Minibinder mutants against antibiotic biosynthesis monooxygenase

Target sequence: MGDGFRGCARPIHSHDPELGMIRSLLRMKVKPGRERAFAALFEERQIPERAMAIPGCLSVELSIIDAGEILSTALWASPEAYQGWLNSPGRVDDIAALLPLLANVPDAVSPSEICEILLTSSQPVSGD

Starting binder: MSFIERIVEELSRRIKRELIRLARKKGYKEAYKYYQIFKKMKKKKDIFQLEVLLVYLEAMVAER

Structure prediction before any mutation:
Amino acid sequence: MGDGFRGCARPIHSHDPELGMIRSLLRMKVKPGRERAFAALFEERQIPERAMAIPGCLSVELSIIDAGEILSTALWASPEAYQGWLNSPGRVDDIAALLPLLANVPDAVSPSEICEILLTSSQPVSGD
Amino acid sequence: MSFIERIVEELSRRIKRELIRLARKKGYKEAYKYYQIFKKMKKKKDIFQLEVLLVYLEAMVAER
């Protein structure tokens, strides 16, 4: 049987040549009171803009779930696009810069997830 | 091997390297503590947790 991936989607089989659109979800525990500093550092390092520059990155958001917990999400046209971001220059340095703001390092994050998008709906942009 | 499994394997290789370096620097008992954490994260195939662990270990090895 297939090995399971954590997340909200079904397990991804090995050797699948290409999956469709995927969403990455990173839940991060941040030191209490440091949520705005975390977001400011994220912005200062241009992490969303650098991710969007990766071919196939469709959107990036950073949001607050509640006190001490931040959610970073991104939508990728393909697994290859997401892998491009994971391998991008500067990602290790980004994590290193954020590390002092994370709670409970090295267990600072809730389970991260990679979800295959099975269904989507968006409002078309019509001519005004 | 799936896309996720390939990434986990590469991260695992790098983490094991840092654990050996940590053992040389701070001793076997310290490194074993983080090896146990690594094993749990690897079984879950949690890419971001593995990335955070890798960066954390690199920082510990680089201290002083």
């Amino acid at each position: 049987m297939g090995d399971g991936f954590r997340g909200c989607a079904r397990p991804i089989h090995s050797h699948d040549p290409e999956l469709g659109m995927i969403r990455s979800l990173l839940r991060m525990k941040v030191k209490p009171g440091r949520e705005r500093a975390f977001a400011a550092l994220f912005e200062e390092r241009q992490i969303p803009e650098r991710a969007m520059a990766i071919p196939g990155c469709l959107s990036v958001e950073l949001s607050i779930i509640d006190a001490g917990e931040i959610l970073s999400t991104a939508l990728w046209a393909s697994p290859e696009a997401y892998q491009g971001w994971l391998n991008s220059p500067g990602r290790v340095d980004d994590i290193a810069a954020l590390l002092p703001l994370l709670a409970n390092v090295p267990d600072a994050v809730s389970p991260s997830e990679i979800c295959e998008i099975l269904l989507t709906s968006s409002q078309p942009v019509s001519g005004d | 091997m799936s896309f996720i499994e390939r990434i986990v394997e590469e991260l695992s290789r790098r983490i094991k390297r840092e654990l050996i370096r940590l053992a040389r620097k701070k001793g076997y008992k310290e490194a074993y503590k983080y090896y146990q954490i690594f094993k749990k994260m690897k079984k879950k195939k949690d890419i971001f947790q593995l990335e955070v662990l890798l960066v954390y270990l690199e920082a510990m090895v680089a201290e002083r």

All structures and outcomes described here are model predictions, not experimental measurements.

Mutant 1. Met41Lys with Glu51Lys sent predicted affinity far below that of the starting binder. Met41 had only grazed the target's Pro106 and Asp107, whereas Glu51 had rested against target Arg91 and Ile95 and formed a salt bridge with the arginine. The mutant could not be placed reliably. Lysine at 51 may have repelled Arg91, though the pair of changes left the cause uncertain.

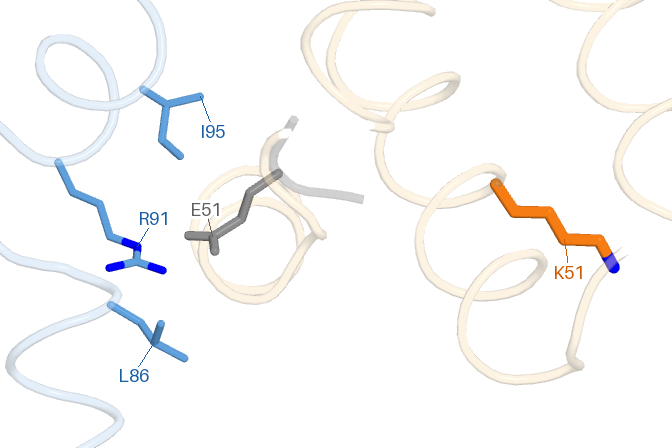
Glu51Lys overlaid on the earlier pose near target Leu86, Arg91 and Ile95, with the old side chain gray, the new one orange and target residues blue. Throughout, dashed lines are the polar contacts of just the one model drawn; a bond that most other predictions lack is treated as absent in the text.

Mutant 2. The Ile4Leu, Asp46Ile variant was predicted to bind less strongly than the starting binder. Position 4, in the binder's first helix, lost its packing on target Ile114 and only brushed Gln83. Asp46, in a binder loop, had hydrogen-bonded to target Ser112, including its backbone. Isoleucine has no polar group to take over that role and hardly reached the serine. Either loss could have mattered.

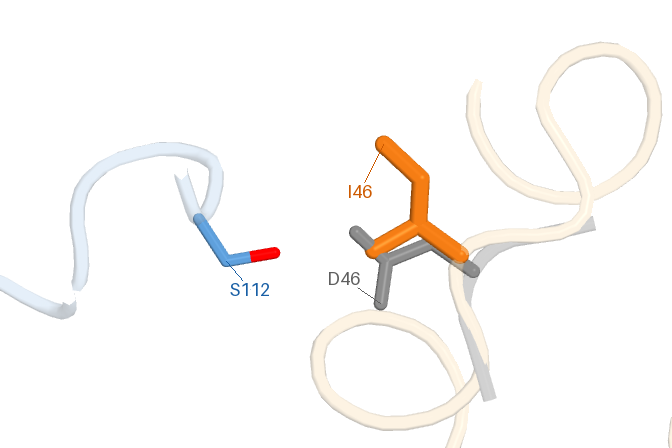
Asp46Ile beside target Ser112, with the old binder overlaid on the new pose.

Mutant 3. After Asp46Lys, the binder showed a loss in predicted affinity relative to the running best, still the starting sequence. No dependable pose emerged. Lysine's amine cannot accept hydrogen bonds as a carboxylate does, so the link to target Ser112 was probably broken.

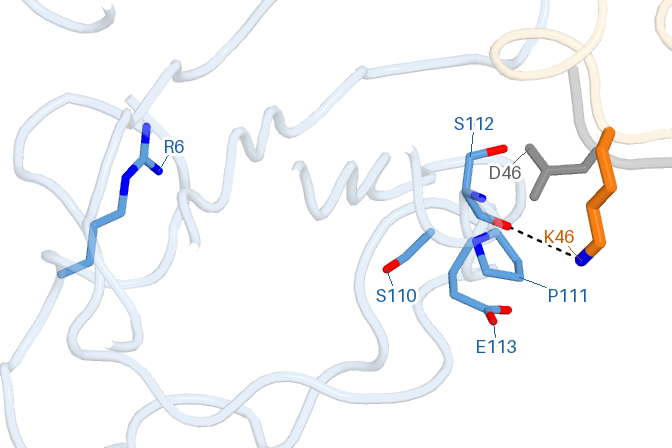
Asp46Lys with target Arg6 and Ser110 through Glu113.

Mutant 4. Under Glu51Arg, modelled binding was far worse than for the running best, and the binder's position became uncertain. This lone change in the third helix replaced the salt-bridge partner of target Arg91 with a like charge. It suggested that position 51 could also have accounted for the result of mutant 1.

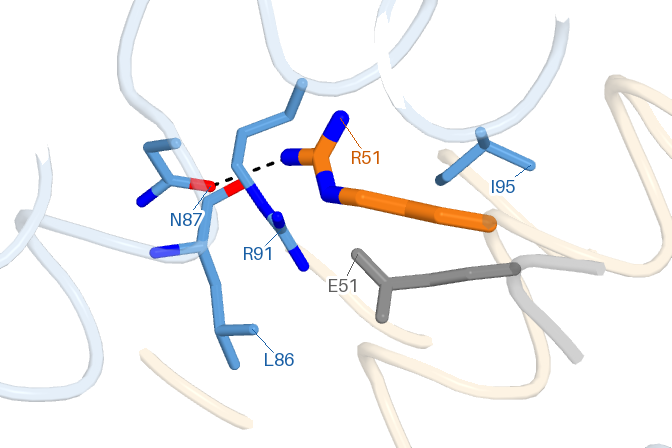
Glu51Arg with target Leu86, Asn87, Arg91 and Ile95.

Mutant 5. For Phe3Leu with Val52Asn, the computed verdict was a large loss against the running best. Phe3 had leaned on target Pro79 and Tyr82, while Val52 lay at the edge of contact with Ile95, Leu99 and Pro106. The mutant had no trustworthy pose. A polar amide may have suited that nonpolar patch poorly, but the smaller residue at 3 could have contributed.

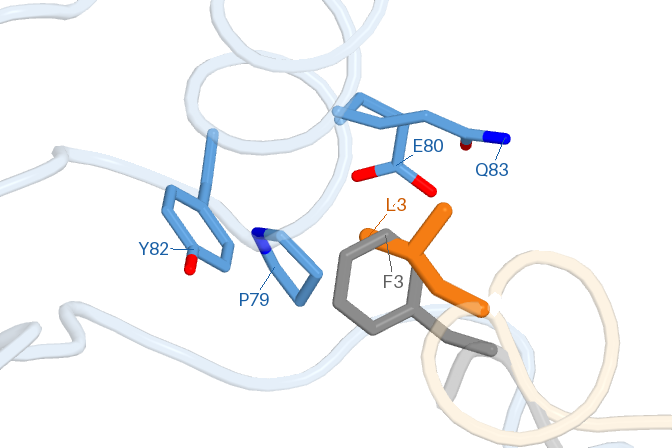
Phe3Leu overlaid on the earlier pose near target Pro79, Glu80, Tyr82 and Gln83.

Mutant 6. Gln49Arg moved predicted affinity up, and this mutant became the running best. The third-helix residue kept its hydrogen bond to the backbone of target Val109 and its packing there, and the longer side chain also reached Pro111. Elsewhere, binder Val52 settled against target Ile95 and binder Phe3 left Pro79. The added packing plausibly explained the gain.

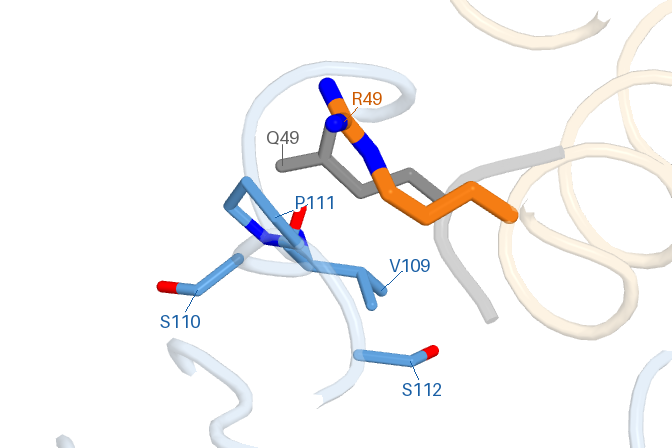
Gln49Arg along target Val109, Ser110, Pro111 and Ser112.

Mutant 7. The Phe3Thr, Ile4His variant was expected to bind much more strongly than the running best and replaced it, carrying Arg49 along. In the previous pose, Phe3 had lain against target Gln83 and Asn87, and Ile4 against Gln83. Both new residues touched Gln83, and His4 added a hydrogen bond to it. Polar side chains may have matched this amide-bearing helix face better, although neither change was tested alone.

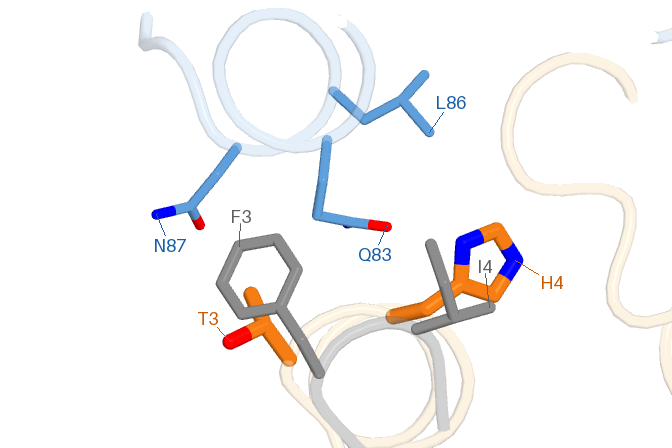
Ile4His and Phe3Thr facing target Gln83, Leu86 and Asn87.

Mutant 8. After Arg49Gln and Val55Ala, the binder showed a gain in predicted affinity over the running best, and both changes were kept. The restored Gln49 held the hydrogen bond to the target's Val109 backbone and lay against Ser110 and Pro111. Ala55 retained target Ile95 and Ala96 and exchanged Val92 for Leu99. Binder Glu51 and Leu54 picked up Val92, and binder Leu53 met Pro106. The smaller alanine may have let the helices sit closer, but its share of the gain was not isolated.

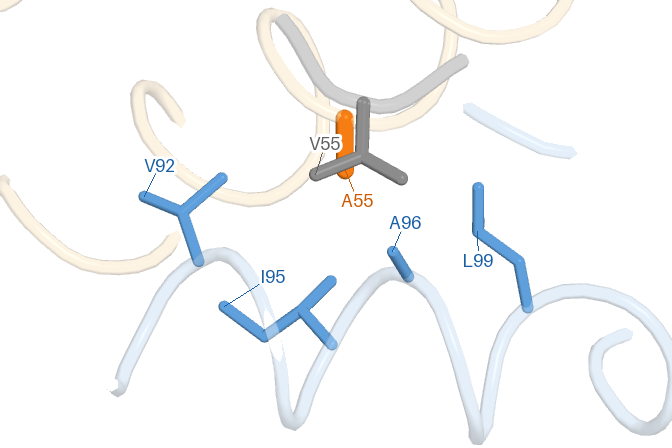
Val55Ala against target Val92, Ile95, Ala96 and Leu99.

Mutant 9. Under Ile37Lys and Gln49Arg, modelled binding was essentially unaffected, so mutant 8 remained the running best. Lys37, in the second helix, stayed on target Pro106 and added a salt bridge to Asp107. Arg49 touched target Val109 and Pro111 but this time lacked the backbone hydrogen bond. The two effects may have cancelled.

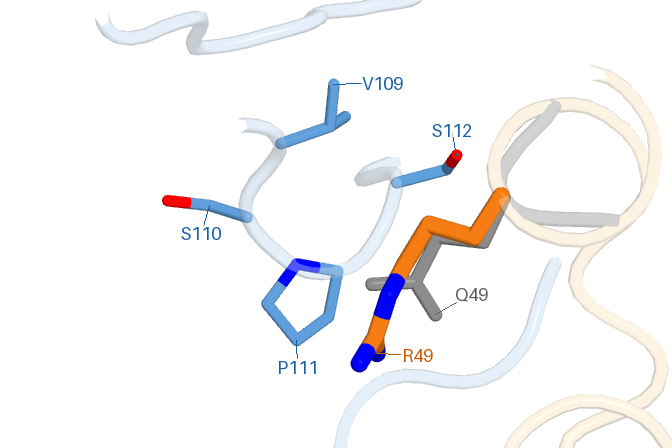
Gln49Arg beside target Val109, Ser110, Pro111 and Ser112.

Mutant 10. For His4Glu with Glu51Asn, the computed verdict was a heavy loss against the running best, with no reliable placement. The changes replaced the hydrogen-bond partner of target Gln83 and the salt-bridge partner of Arg91. Asparagine is short and neutral, so a missing acid, even without repulsion, might explain all the losses involving position 51. His4Glu clouded that inference.

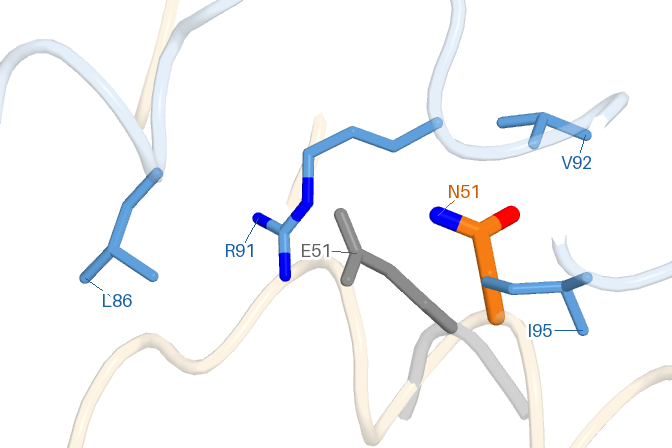
Glu51Asn with target Leu86, Arg91, Val92 and Ile95.

Mutant 11. Thr3Ala with Phe48Glu left predicted affinity level with the running best. Ala3 kept target Gln83 but not Asn87. Phe48, in the third helix, had occupied a hydrophobic site formed by target Leu26, Met28, Ile95 and Val109. Glu48 touched Leu26, Leu86 and Ser112, hydrogen-bonded to Tyr82 and formed a salt bridge with Arg91. These polar partners may have offset the lost ring.

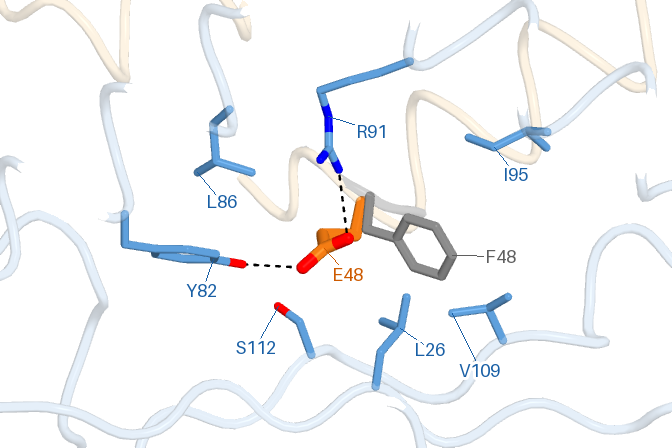
Phe48Glu among target Leu26, Tyr82, Leu86, Arg91, Ile95, Val109 and Ser112.

Mutant 12. The Tyr34Trp, Met41Arg variant was predicted to bind about as strongly as the running best. In the second helix, Trp34 rested on target Pro106 as tyrosine had, and Arg41 turned a faint contact into a hydrogen bond to that proline's backbone. Binder Leu53 and Tyr56 left Pro106, with Tyr56 gaining Leu99, so contacts seemed mainly to have been redistributed.

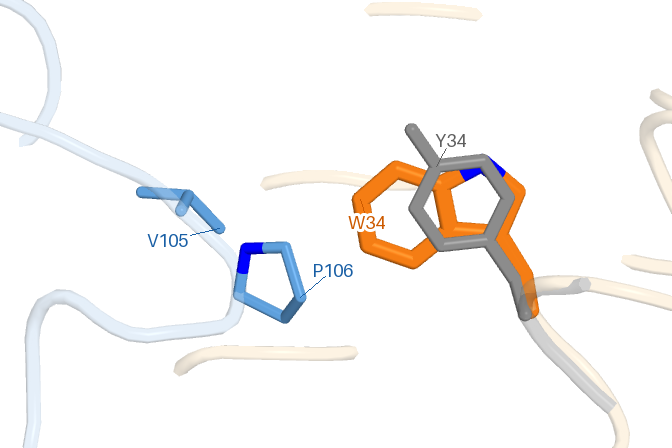
Tyr34Trp beside target Val105 and Pro106.

Mutant 13. After Phe48Glu alone, the binder showed parity in predicted affinity with the running best. The glutamate again bonded to target Tyr82 and Arg91 and touched Leu26 and Leu86. As in mutant 11, binder Asp46 lost packing on Ser112 and binder Ala55 lost Leu99. The site apparently accepted an acid in place of an aromatic ring, and Thr3Ala had probably made little difference.

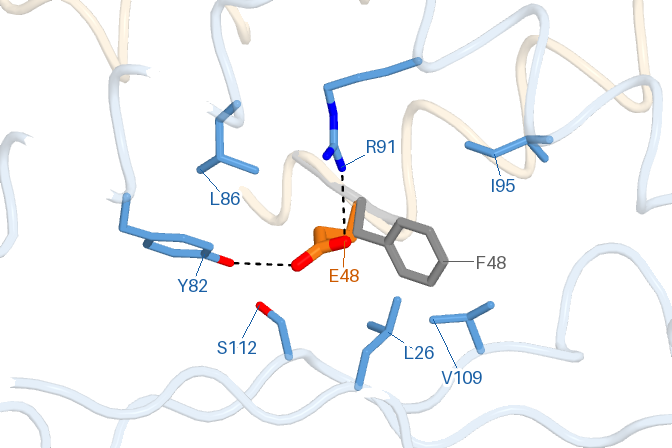
Phe48Glu alone among target Leu26, Tyr82, Leu86, Arg91, Ile95, Val109 and Ser112.

Mutant 14. Under Leu53Phe and Glu58Gly, modelled binding stayed close to that of the running best. Phe53 took over leucine's contact with target Pro106, and Gly58 gave up a marginal one with Val92. Binder Asp46 gained Pro111, binder Tyr34 left Pro106, and binder His4 lost Gln83 altogether. The absence of a penalty cast doubt on how much the His4 hydrogen bond contributed.

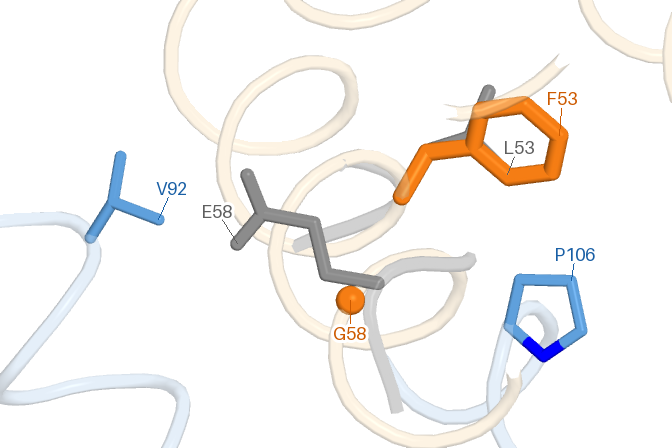
Leu53Phe and Glu58Gly with target Val92 and Pro106.

Mutant 15. For Ile7Leu with Val52Asp, the computed verdict was a large loss against the running best, and no convincing pose was found. Ile7 had touched target Asn87, while Val52 sat against Ile95 and Val109. Burying a charge between those hydrophobic residues was the likelier problem, echoing Val52Asn, although both substitutions at 52 came with a second change.

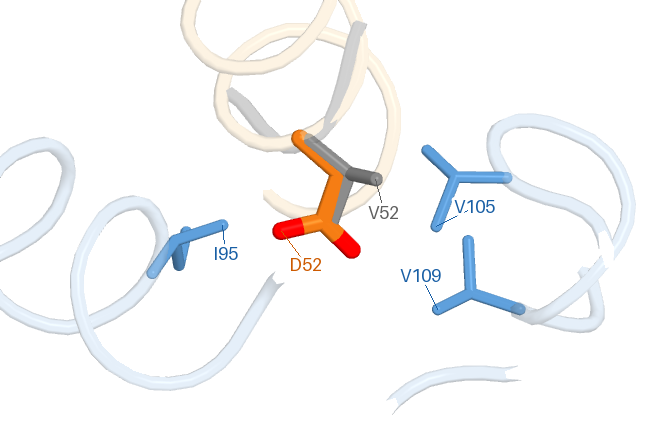
Val52Asp overlaid on the earlier pose near target Ile95, Val105 and Val109.

Mutant 16. Ile7Val with Phe48Ile left predicted affinity flat relative to the running best. The shorter Val7 only skimmed target Gln83, Leu86 and Asn87. Ile48 met target Leu26 and Leu86 but no longer Met28, Ile95 or Val109, and binder Asp46 lost packing on Ser112. The contacts did not explain why this cost so little.

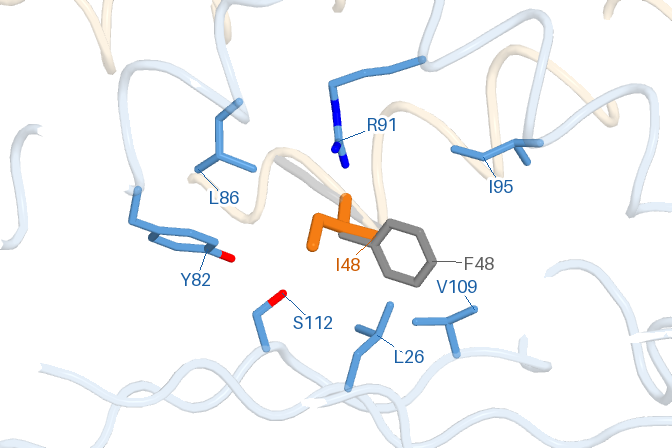
Phe48Ile among target Leu26, Tyr82, Leu86, Arg91, Ile95, Val109 and Ser112.

Mutant 17. The Asp46Glu variant was expected to bind about as well as the running best. The longer acid kept a hydrogen bond to the backbone of target Ser112 and shifted its packing to Pro111. Binder Thr3 lost Gln83 and binder Ile37 lost Pro106. Set beside isoleucine and lysine, this suggested that the carboxylate mattered more than side-chain length.

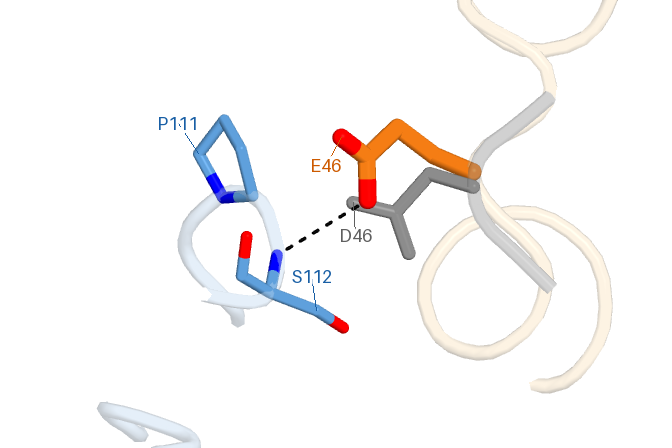
Asp46Glu beside target Pro111 and Ser112.

Mutant 18. After Lys44Met, the binder showed roughly the same predicted affinity as the running best. Lys44, in the second helix, had scarcely reached target Pro111, and methionine made no lasting contact, while binder Asp46 picked up the proline. Position 44 appeared peripheral.

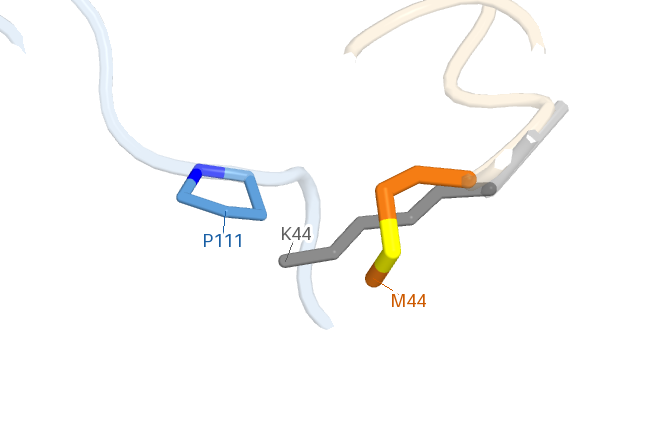
Lys44Met near target Pro111.

The best design overall was mutant 8, which carried Phe3Thr, Ile4His and Val55Ala, with position 49 back at glutamine. It had a confidently modelled interface and was predicted to bind far better than the starting binder.

Final binder: MSTHERIVEELSRRIKRELIRLARKKGYKEAYKYYQIFKKMKKKKDIFQLEVLLAYLEAMVAER

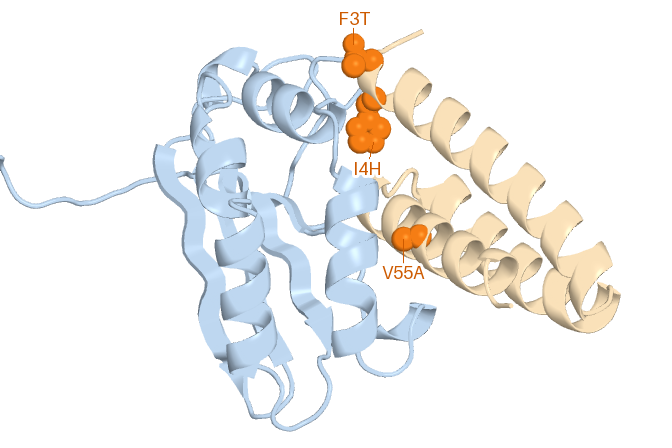
The final complex, with the target pale blue, the binder pale orange and side chains that differ from the start as orange spheres.

The predictions favored a binder anchored by its third helix and the preceding loop. They called for glutamate at binder position 51 opposite target Arg91, an acid at 46 to hydrogen-bond with Ser112, and glutamine or arginine at 49 along the Val109 to Pro111 loop. Valine at 52 and a small alanine at 55 suited the nonpolar surface around target Ile95. The favored first helix presented polar Thr3 and His4 toward target Gln83, though alanine also served at 3.

Binder position 48 accepted phenylalanine, isoleucine or glutamate, and bulkier rings or extra polar bonds around target Pro106 brought no net predicted gain. The clearest things to avoid were positive charges at 46 and 51. The paired changes also argued, less firmly, against isoleucine at 46, asparagine at 51, and polar or charged residues at 52.